The surface covered by the binder ran across several strands, over neighbouring loops rich in aromatic and acidic residues, and onto the edge of a helix. It belonged to a carboxypeptidase regulatory-like domain-containing protein from a Candidatus Bathyarchaeota archaeon, and the binder was a 117-residue nanobody. All structures and effects on binding were computed, not measured.

Target sequence: MIKIYGKVTDFEGNPIEGATVVIVSKEFEVLYQTFSDGDGKYNLNVNEGNYIALWACKDYAVKNLEYWAWNIPAYQDLEVNPRINGLEVYAINAWMPQGGLPSMQIYFRPMSLKRSREFTQRLGIGFPPSPDEIRNVSNNFSTIDIAPNLTKNEIEVIIDNQTVRVLEINKVKEAAGGNQSIYGYLIQTALPVNSKTSRNPGYSQIRIIITDRETGEKGEGCLFCKRIWEMNNWI

Starting nanobody: EVQLVESGGGLVQPGGSLTLSCAASGFTDFLGYAAWYRQAPGKKRELVAYINLGGIIMYMKSVKGRFTISRDNAKNSVYLQMNSLRAEDTAVYYCAASFAGEDREYWGQGTLVTVSS

Folding the sequences together gives this model.
Amino acid sequence: MIKIYGKVTDFEGNPIEGATVVIVSKEFEVLYQTFSDGDGKYNLNVNEGNYIALWACKDYAVKNLEYWAWNIPAYQDLEVNPRINGLEVYAINAWMPQGGLPSMQIYFRPMSLKRSREFTQRLGIGFPPSPDEIRNVSNNFSTIDIAPNLTKNEIEVIIDNQTVRVLEINKVKEAAGGNQSIYGYLIQTALPVNSKTSRNPGYSQIRIIITDRETGEKGEGCLFCKRIWEMNNWI
Amino acid sequence: EVQLVESGGGLVQPGGSLTLSCAASGFTDFLGYAAWYRQAPGKKRELVAYINLGGIIMYMKSVKGRFTISRDNAKNSVYLQMNSLRAEDTAVYYCAASFAGEDREYWGQGTLVTVSS
Repeated sequence: MIKIYGKVTDFEGNPIEGATVVIVSKEFEVLYQTFSDGDGKYNLNVNEGNYIALWACKDYAVKNLEYWAWNIPAYQDLEVNPRINGLEVYAINAWMPQGGLPSMQIYFRPMSLKRSREFTQRLGIGFPPSPDEIRNVSNNFSTIDIAPNLTKNEIEVIIDNQTVRVLEINKVKEAAGGNQSIYGYLIQTALPVNSKTSRNPGYSQIRIIITDRETGEKGEGCLFCKRIWEMNNWI
Repeated sequence: EVQLVESGGGLVQPGGSLTLSCAASGFTDFLGYAAWYRQAPGKKRELVAYINLGGIIMYMKSVKGRFTISRDNAKNSVYLQMNSLRAEDTAVYYCAASFAGEDREYWGQGTLVTVSS
């Protein structure tokens, strides 16, 4: 059995009691579950393996969206510390480009609770909208505009417990089905230094922390990937 | 005031079916998320099924394929269709939901499901 453990908090370090923490399969089956305690702590004992995601949430759609950590490498005990607020950072992918500046390319999709509510209000539909409600107004928009506007000042990237510099940031459209799009972000970061000098867990952990400067909401997402210090084995 | 009322529990034989309903009242028209939890005597509470505003649906592994969560936004109701019931499904089932414009999630008082021959 492998222990997955940590602390669920807000962005001020206050513990969140009673948050649901689950490990899911690729079909979104809940394989393991627990709740955070009065100190925000949780503990899961899982079979050794790779899992598609860890999910954590409390008070969804009131003040919070969901926390996601992707590609969970449960081959040794693993600490994951969800932080939750009104932004969600999901669908994180990362890679190292061949050639050029040694760097990391990271794609993620952010979503804001407040902007999601404003979007549906402007369309005159309920929140959350049903598929029929969306279809009835689908000619009134081409973009599901619920992402925060981010600059380098609103993004913090931590790789293997080191804050890395965000080198470039691009807001991009992604097809969302039908004739609609959503916004995602493609960013380039520096690599961490000394990543091979302490522990070698067989993975790198990428954390993306974002702030919406207009709504004041914050969010975090996580991706586990092959070790950056073994760059020739990334692809 | 917001209230959630579960119904549809009862005694059923193994292999049988039940539909649980969770009706919400005293609030705005929005459901943010809804979930069914259960708790058997002497056991910890566990998430059975979950549906959120983005259409993500999650089930416990042991119930996937047998249980179906659904929601009716017009009626502000959530359902759990339970098929192929087993003795280990015996528990008090709780509806939990969040609502737009409210400052907390809400829980029902629970409905007992007993699977016994």

Numbering ran sequentially along each chain, with no antibody scheme. Each step edited the baseline, the best design up to that point.

The first step changed the binder by I57V/S98K, and what followed was a large predicted impairment of binding. In the baseline, Ile57 of CDR2 had grazed target Phe28, and Ser98 of CDR3 had hydrogen-bonded to the backbone of target Tyr60. The variant could not be placed reliably on the target, leaving no new contacts to explain the loss. Both edits were dropped.

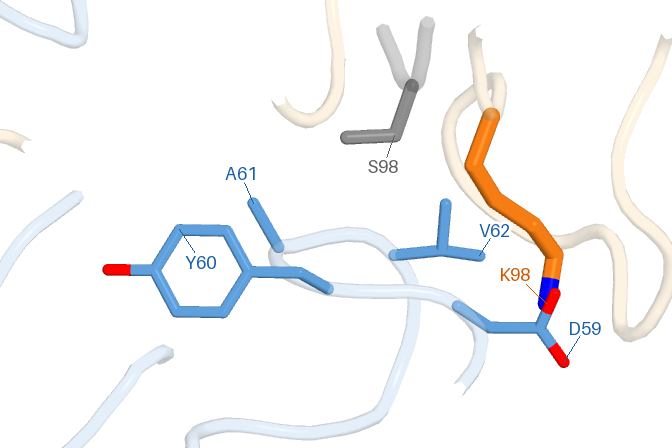
S98K, overlaid on the earlier design's pose, with the old side chain gray, the new one orange and target Asp59, Tyr60, Ala61 and Val62 blue. These views use one predicted model apiece and draw its polar contacts as dashes; the text goes by what most predictions agree on, which may be fewer bonds.

Introducing I56T raised predicted binding greatly. Ile56 in CDR2 had held no consistent contact, whereas threonine rested against target Phe28. Nearby, binder Tyr50 gained packing with target Tyr60 and Glu66, and binder Asn52 with Glu66. The smaller, more polar side chain may have let CDR2 settle closer. This variant became the baseline.

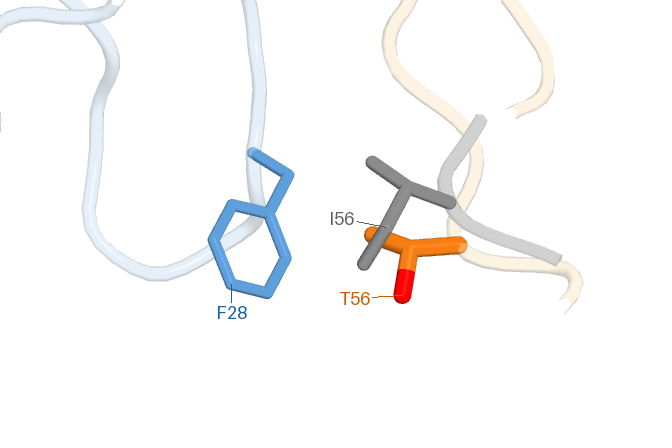
I56T with target Phe28.

For the I57F/S98Y variant, the modelled interface bound far worse. Binder Phe57 only brushed target Phe28, as isoleucine had. Binder Tyr98 gave up serine's hydrogen bond but reached target Ala61, Val62, Phe127 and Pro128 and hydrogen-bonded to Arg117. These added contacts did not explain the decline, and the baseline stood.

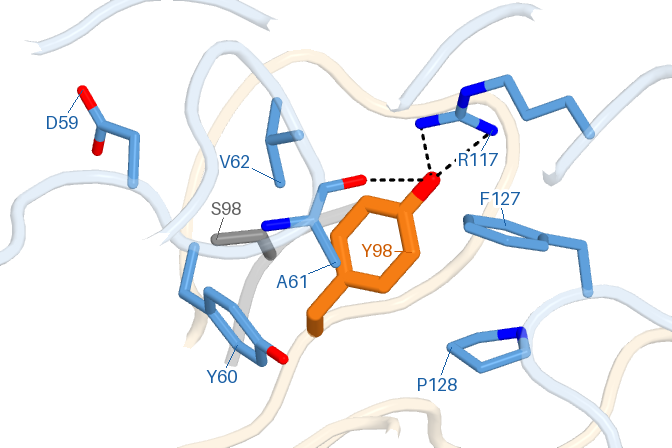
S98Y with target Tyr60, Ala61, Val62, Arg117, Phe127 and Pro128.

All told, the Y33D/F99Y variant was predicted to bind far more weakly. Asp33 in CDR1 still met target Tyr60, while Tyr99 in CDR3 skimmed Val62, where phenylalanine had made no steady contact. Binder Thr56 and Met58 gained contacts, but Tyr37, Arg45 and Tyr50 lost theirs with target Thr20, Phe35 and Tyr60, respectively. A carboxylate near target Asp59 may have been unfavorable, though neither edit was tested alone. Neither was kept.

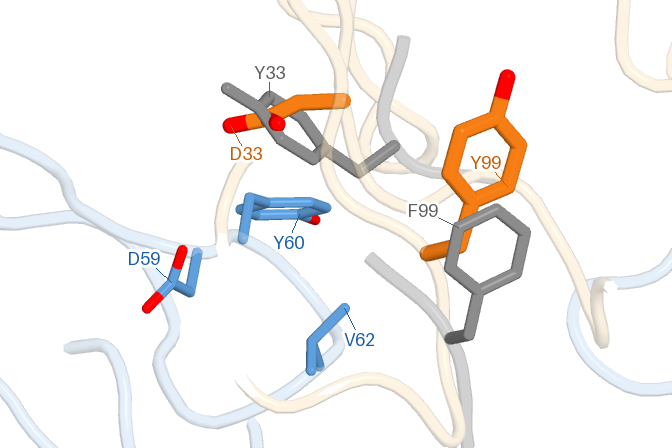
Y33D/F99Y with target Asp59, Tyr60 and Val62.

The L31I/S98G variant gained predicted affinity. In CDR1, Leu31 had leaned on target Val62, and isoleucine extended that contact to Ala61 and Phe127. Binder Gly98 lost the hydrogen bond to the target backbone and scarcely reached Val62. Broader nonpolar packing may have outweighed that bond, or glycine may have given the loops room. Both edits entered the baseline.

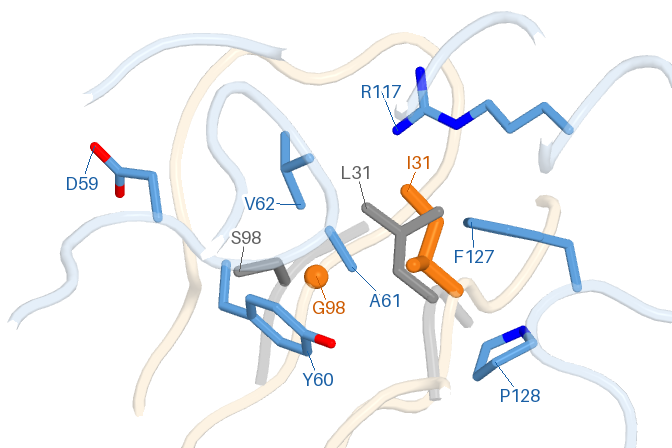
L31I/S98G with target Tyr60, Ala61, Val62 and Phe127.

L53S weakened binding in the prediction. Leu53 in CDR2 had nestled among target Tyr60, Ala61, Phe127 and Pro128, with a backbone hydrogen bond to Tyr60. Serine retained only Phe127 and Pro128. Binder Ile31 also lost its packing, although Phe30 gained some and Asp29 formed a salt bridge with target Arg117. Reduced coverage of this hydrophobic patch was a plausible cause. The baseline was unchanged.

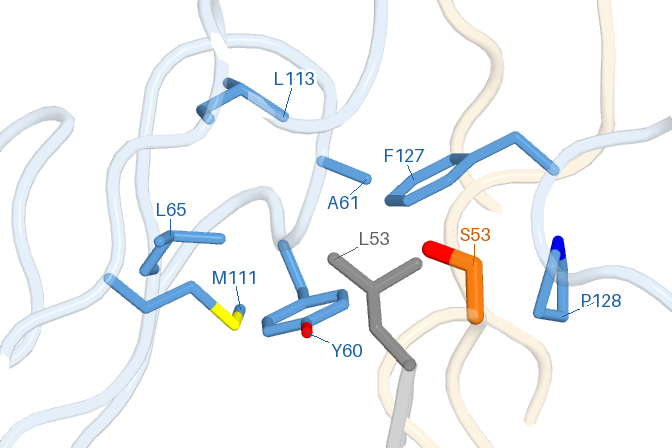
L53S with target Tyr60, Ala61, Phe127 and Pro128.

The next step changed the binder by M58L, and computed binding suffered. At this CDR2 position, both side chains lay against target Trp55, so the local contact offered no explanation. Elsewhere, binder Ile31 again lost its packing, while Asp29, Tyr33 and Gly54 picked up contacts with target Arg117, Asp59 and Tyr60, respectively. The variant was set aside.

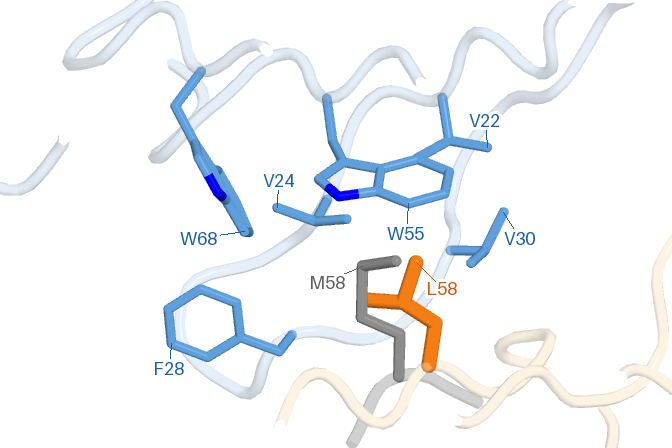
M58L with target Val22, Val24, Phe28, Val30, Trp55 and Trp68.

Introducing N52K/E105N lowered predicted binding sharply. In CDR2, lysine replaced the hydrogen bond from Asn52 to target Glu66 with a salt bridge. In CDR3, Asn105 removed a like-charge pairing with target Asp59, but also a backbone hydrogen bond to it and a salt bridge with target Lys58. Binder Ile31 lost its packing too. The long lysine may have fitted poorly, though either edit could have been responsible, and both were discarded.

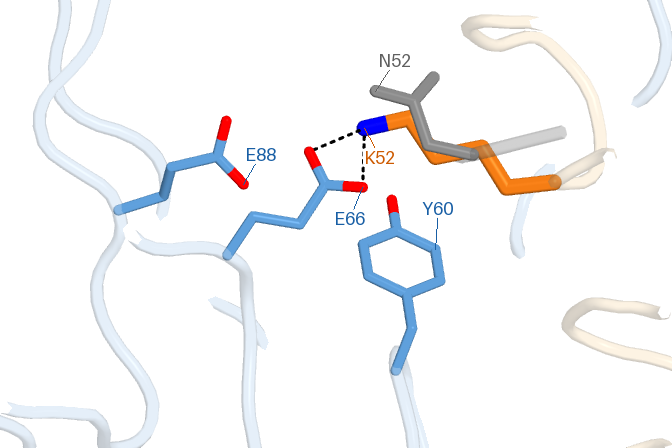
N52K with target Tyr60, Glu66 and Glu88.

For the I31V variant, the modelled interface bound about as well as before. The shorter valine merely brushed target Phe127 and Pro128, giving up isoleucine's packing against Ala61, Val62 and Phe127. This suggested that losing those contacts had not, by itself, caused the earlier declines. Ile31 stayed in the baseline.

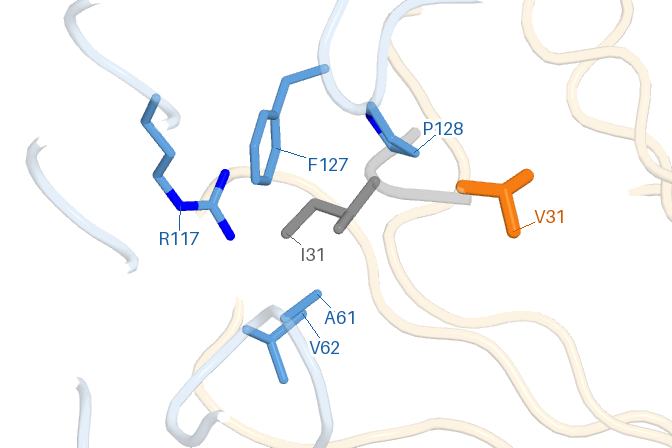
I31V with target Ala61, Val62, Phe127 and Pro128.

Overall, the F30R/L53S variant was predicted to bind more strongly. Phe30 in CDR1 had hardly touched target Phe127. Arginine lay along target Gly126, Phe127 and Pro128, hydrogen-bonded to the Pro128 backbone and formed a salt bridge with Glu133 in the helix. Binder Ser53 kept only Pro128 and Ile31 lost its packing, while Tyr33 and Thr56 gained hydrogen bonds to target Asp59 and Glu66, respectively. Since L53S alone had fared worse, arginine probably drove the gain, by itself or in concert with serine. Both edits were carried forward.

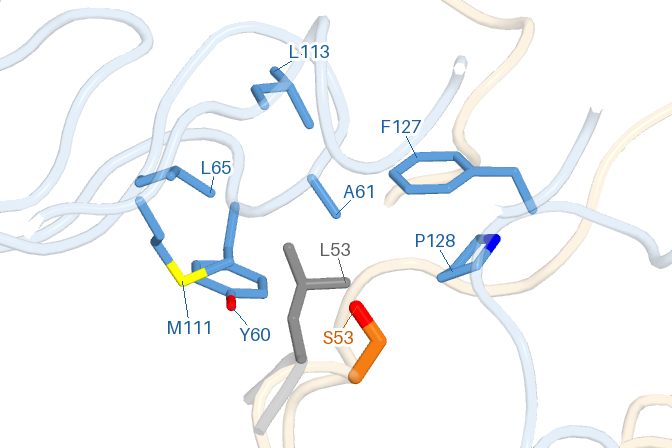
L53S with target Tyr60, Ala61, Phe127 and Pro128.

The I31M/N52R variant suffered a large loss of predicted affinity. Binder residue 31 only grazed target Pro128, before and after. Binder Arg52 formed a salt bridge with target Glu66 and a hydrogen bond to Tyr60, but binder Arg30, Tyr33 and Thr56 lost their hydrogen bonds. As with lysine, a long cation here may have disturbed its surroundings despite pairing with the acid. The baseline held.

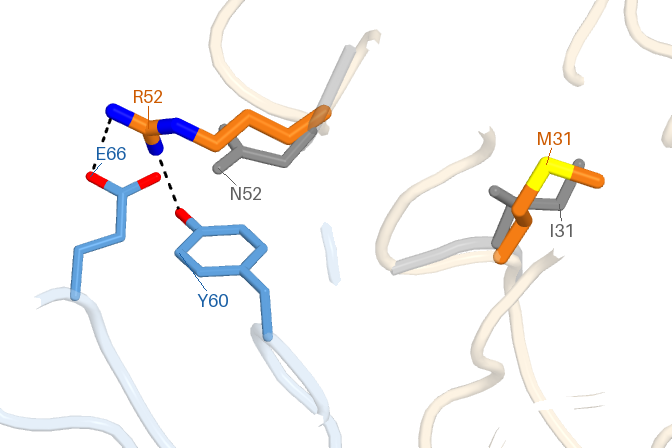
I31M/N52R with target Tyr60 and Glu66.

G32L/M58L improved binding in the prediction. Gly32 in CDR1 had made only glancing contact, whereas leucine packed against target Ala61, Val62, Phe127 and Pro128. Binder Leu58 kept methionine's contacts with target Val30 and Trp55 and exchanged Val22 for Phe28, while binder Ala100 lost touch with target Phe127. M58L alone had hurt an earlier baseline, so hydrophobic filling by Leu32 seemed the likelier source of the gain, though it was never isolated. The pair joined the baseline.

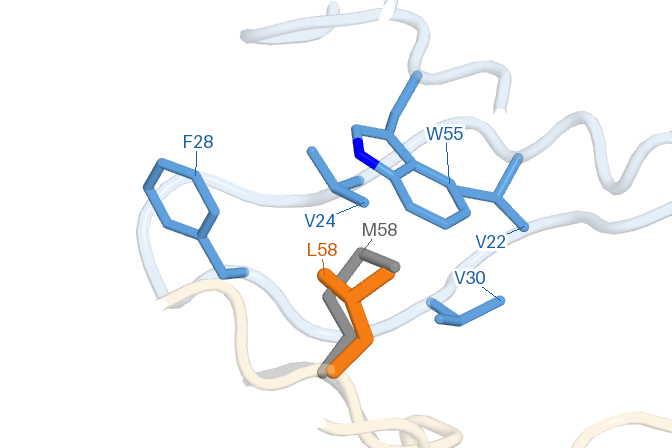
M58L with target Val22, Val24, Phe28, Val30 and Trp55.

The binder was then changed by R30V/N52V, and a steep fall in predicted binding followed. Binder Val30 barely reached target Phe127 and had none of arginine's polar contacts. Binder Val52 stayed against target Tyr60 but could not hydrogen-bond to Glu66. Binder Tyr33 and Gly54 lost hydrogen bonds as well. Stripping these polar links probably caused the fall, and neither edit was retained.

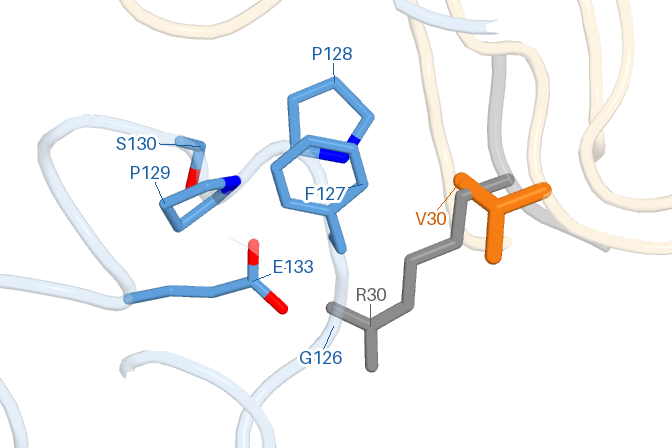
R30V with target Gly126, Phe127, Pro128 and Glu133.

Introducing L32K/L58V lowered computed binding greatly. Binder Lys32 still met target Ala61 and Val62 and hydrogen-bonded to the Ala61 backbone, but it left Phe127 and Pro128 and brought its positive charge near target Arg117. Binder Val58 reached only target Val30, losing Phe28 and Trp55. Repulsion and thinner packing may both have contributed, and the edits were dropped.

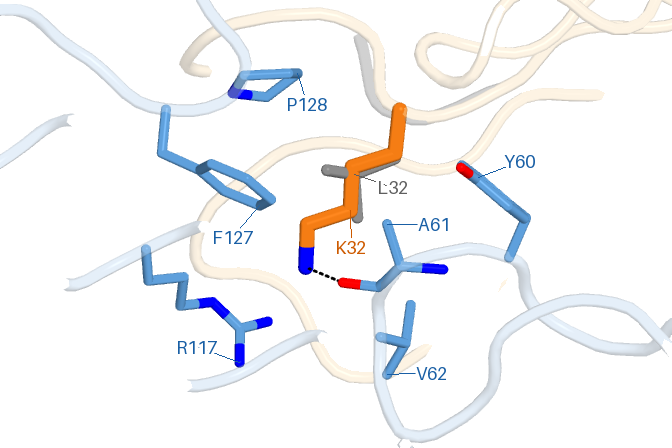
L32K with target Ala61, Val62, Arg117, Phe127 and Pro128.

The best design carried F30R/L31I/G32L/L53S/I56T/M58L/S98G. It was predicted to bind far better than the start, with a confidently modelled interface.

Final sequence: EVQLVESGGGLVQPGGSLTLSCAASGFTDRILYAAWYRQAPGKKRELVAYINSGGTILYMKSVKGRFTISRDNAKNSVYLQMNSLRAEDTAVYYCAAGFAGEDREYWGQGTLVTVSS

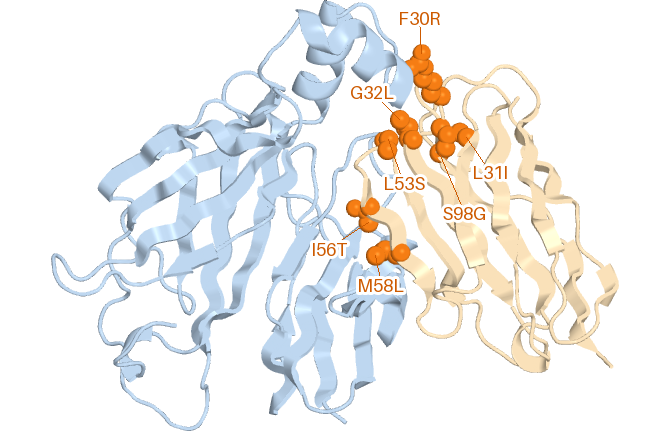
The whole final complex, with the target pale blue, the binder pale orange and side chains that differ from the start as orange spheres.

The predictions favored an interface carried largely by CDR1 and CDR2. In the binder, that meant arginine at 30 to reach target Glu133, leucine at 32 to cover the patch around target Val62 and Phe127, and a sizeable hydrophobic side chain at 58 against target Trp55. Neutral hydrogen-bond donors suited the nearby acids: binder Tyr33 for target Asp59, and Asn52 and Thr56 for target Glu66. Along the strands, binder Tyr37 and Tyr50 supplied aromatic packing, and Leu47, Tyr59 and Lys61 supplied backbone hydrogen bonds, though none was varied. On the evidence of paired edits only, the predictions disfavored lysine at binder position 32, aspartate at 33, long cations at 52, bulk at 98, and valine at 30, 52 or 58.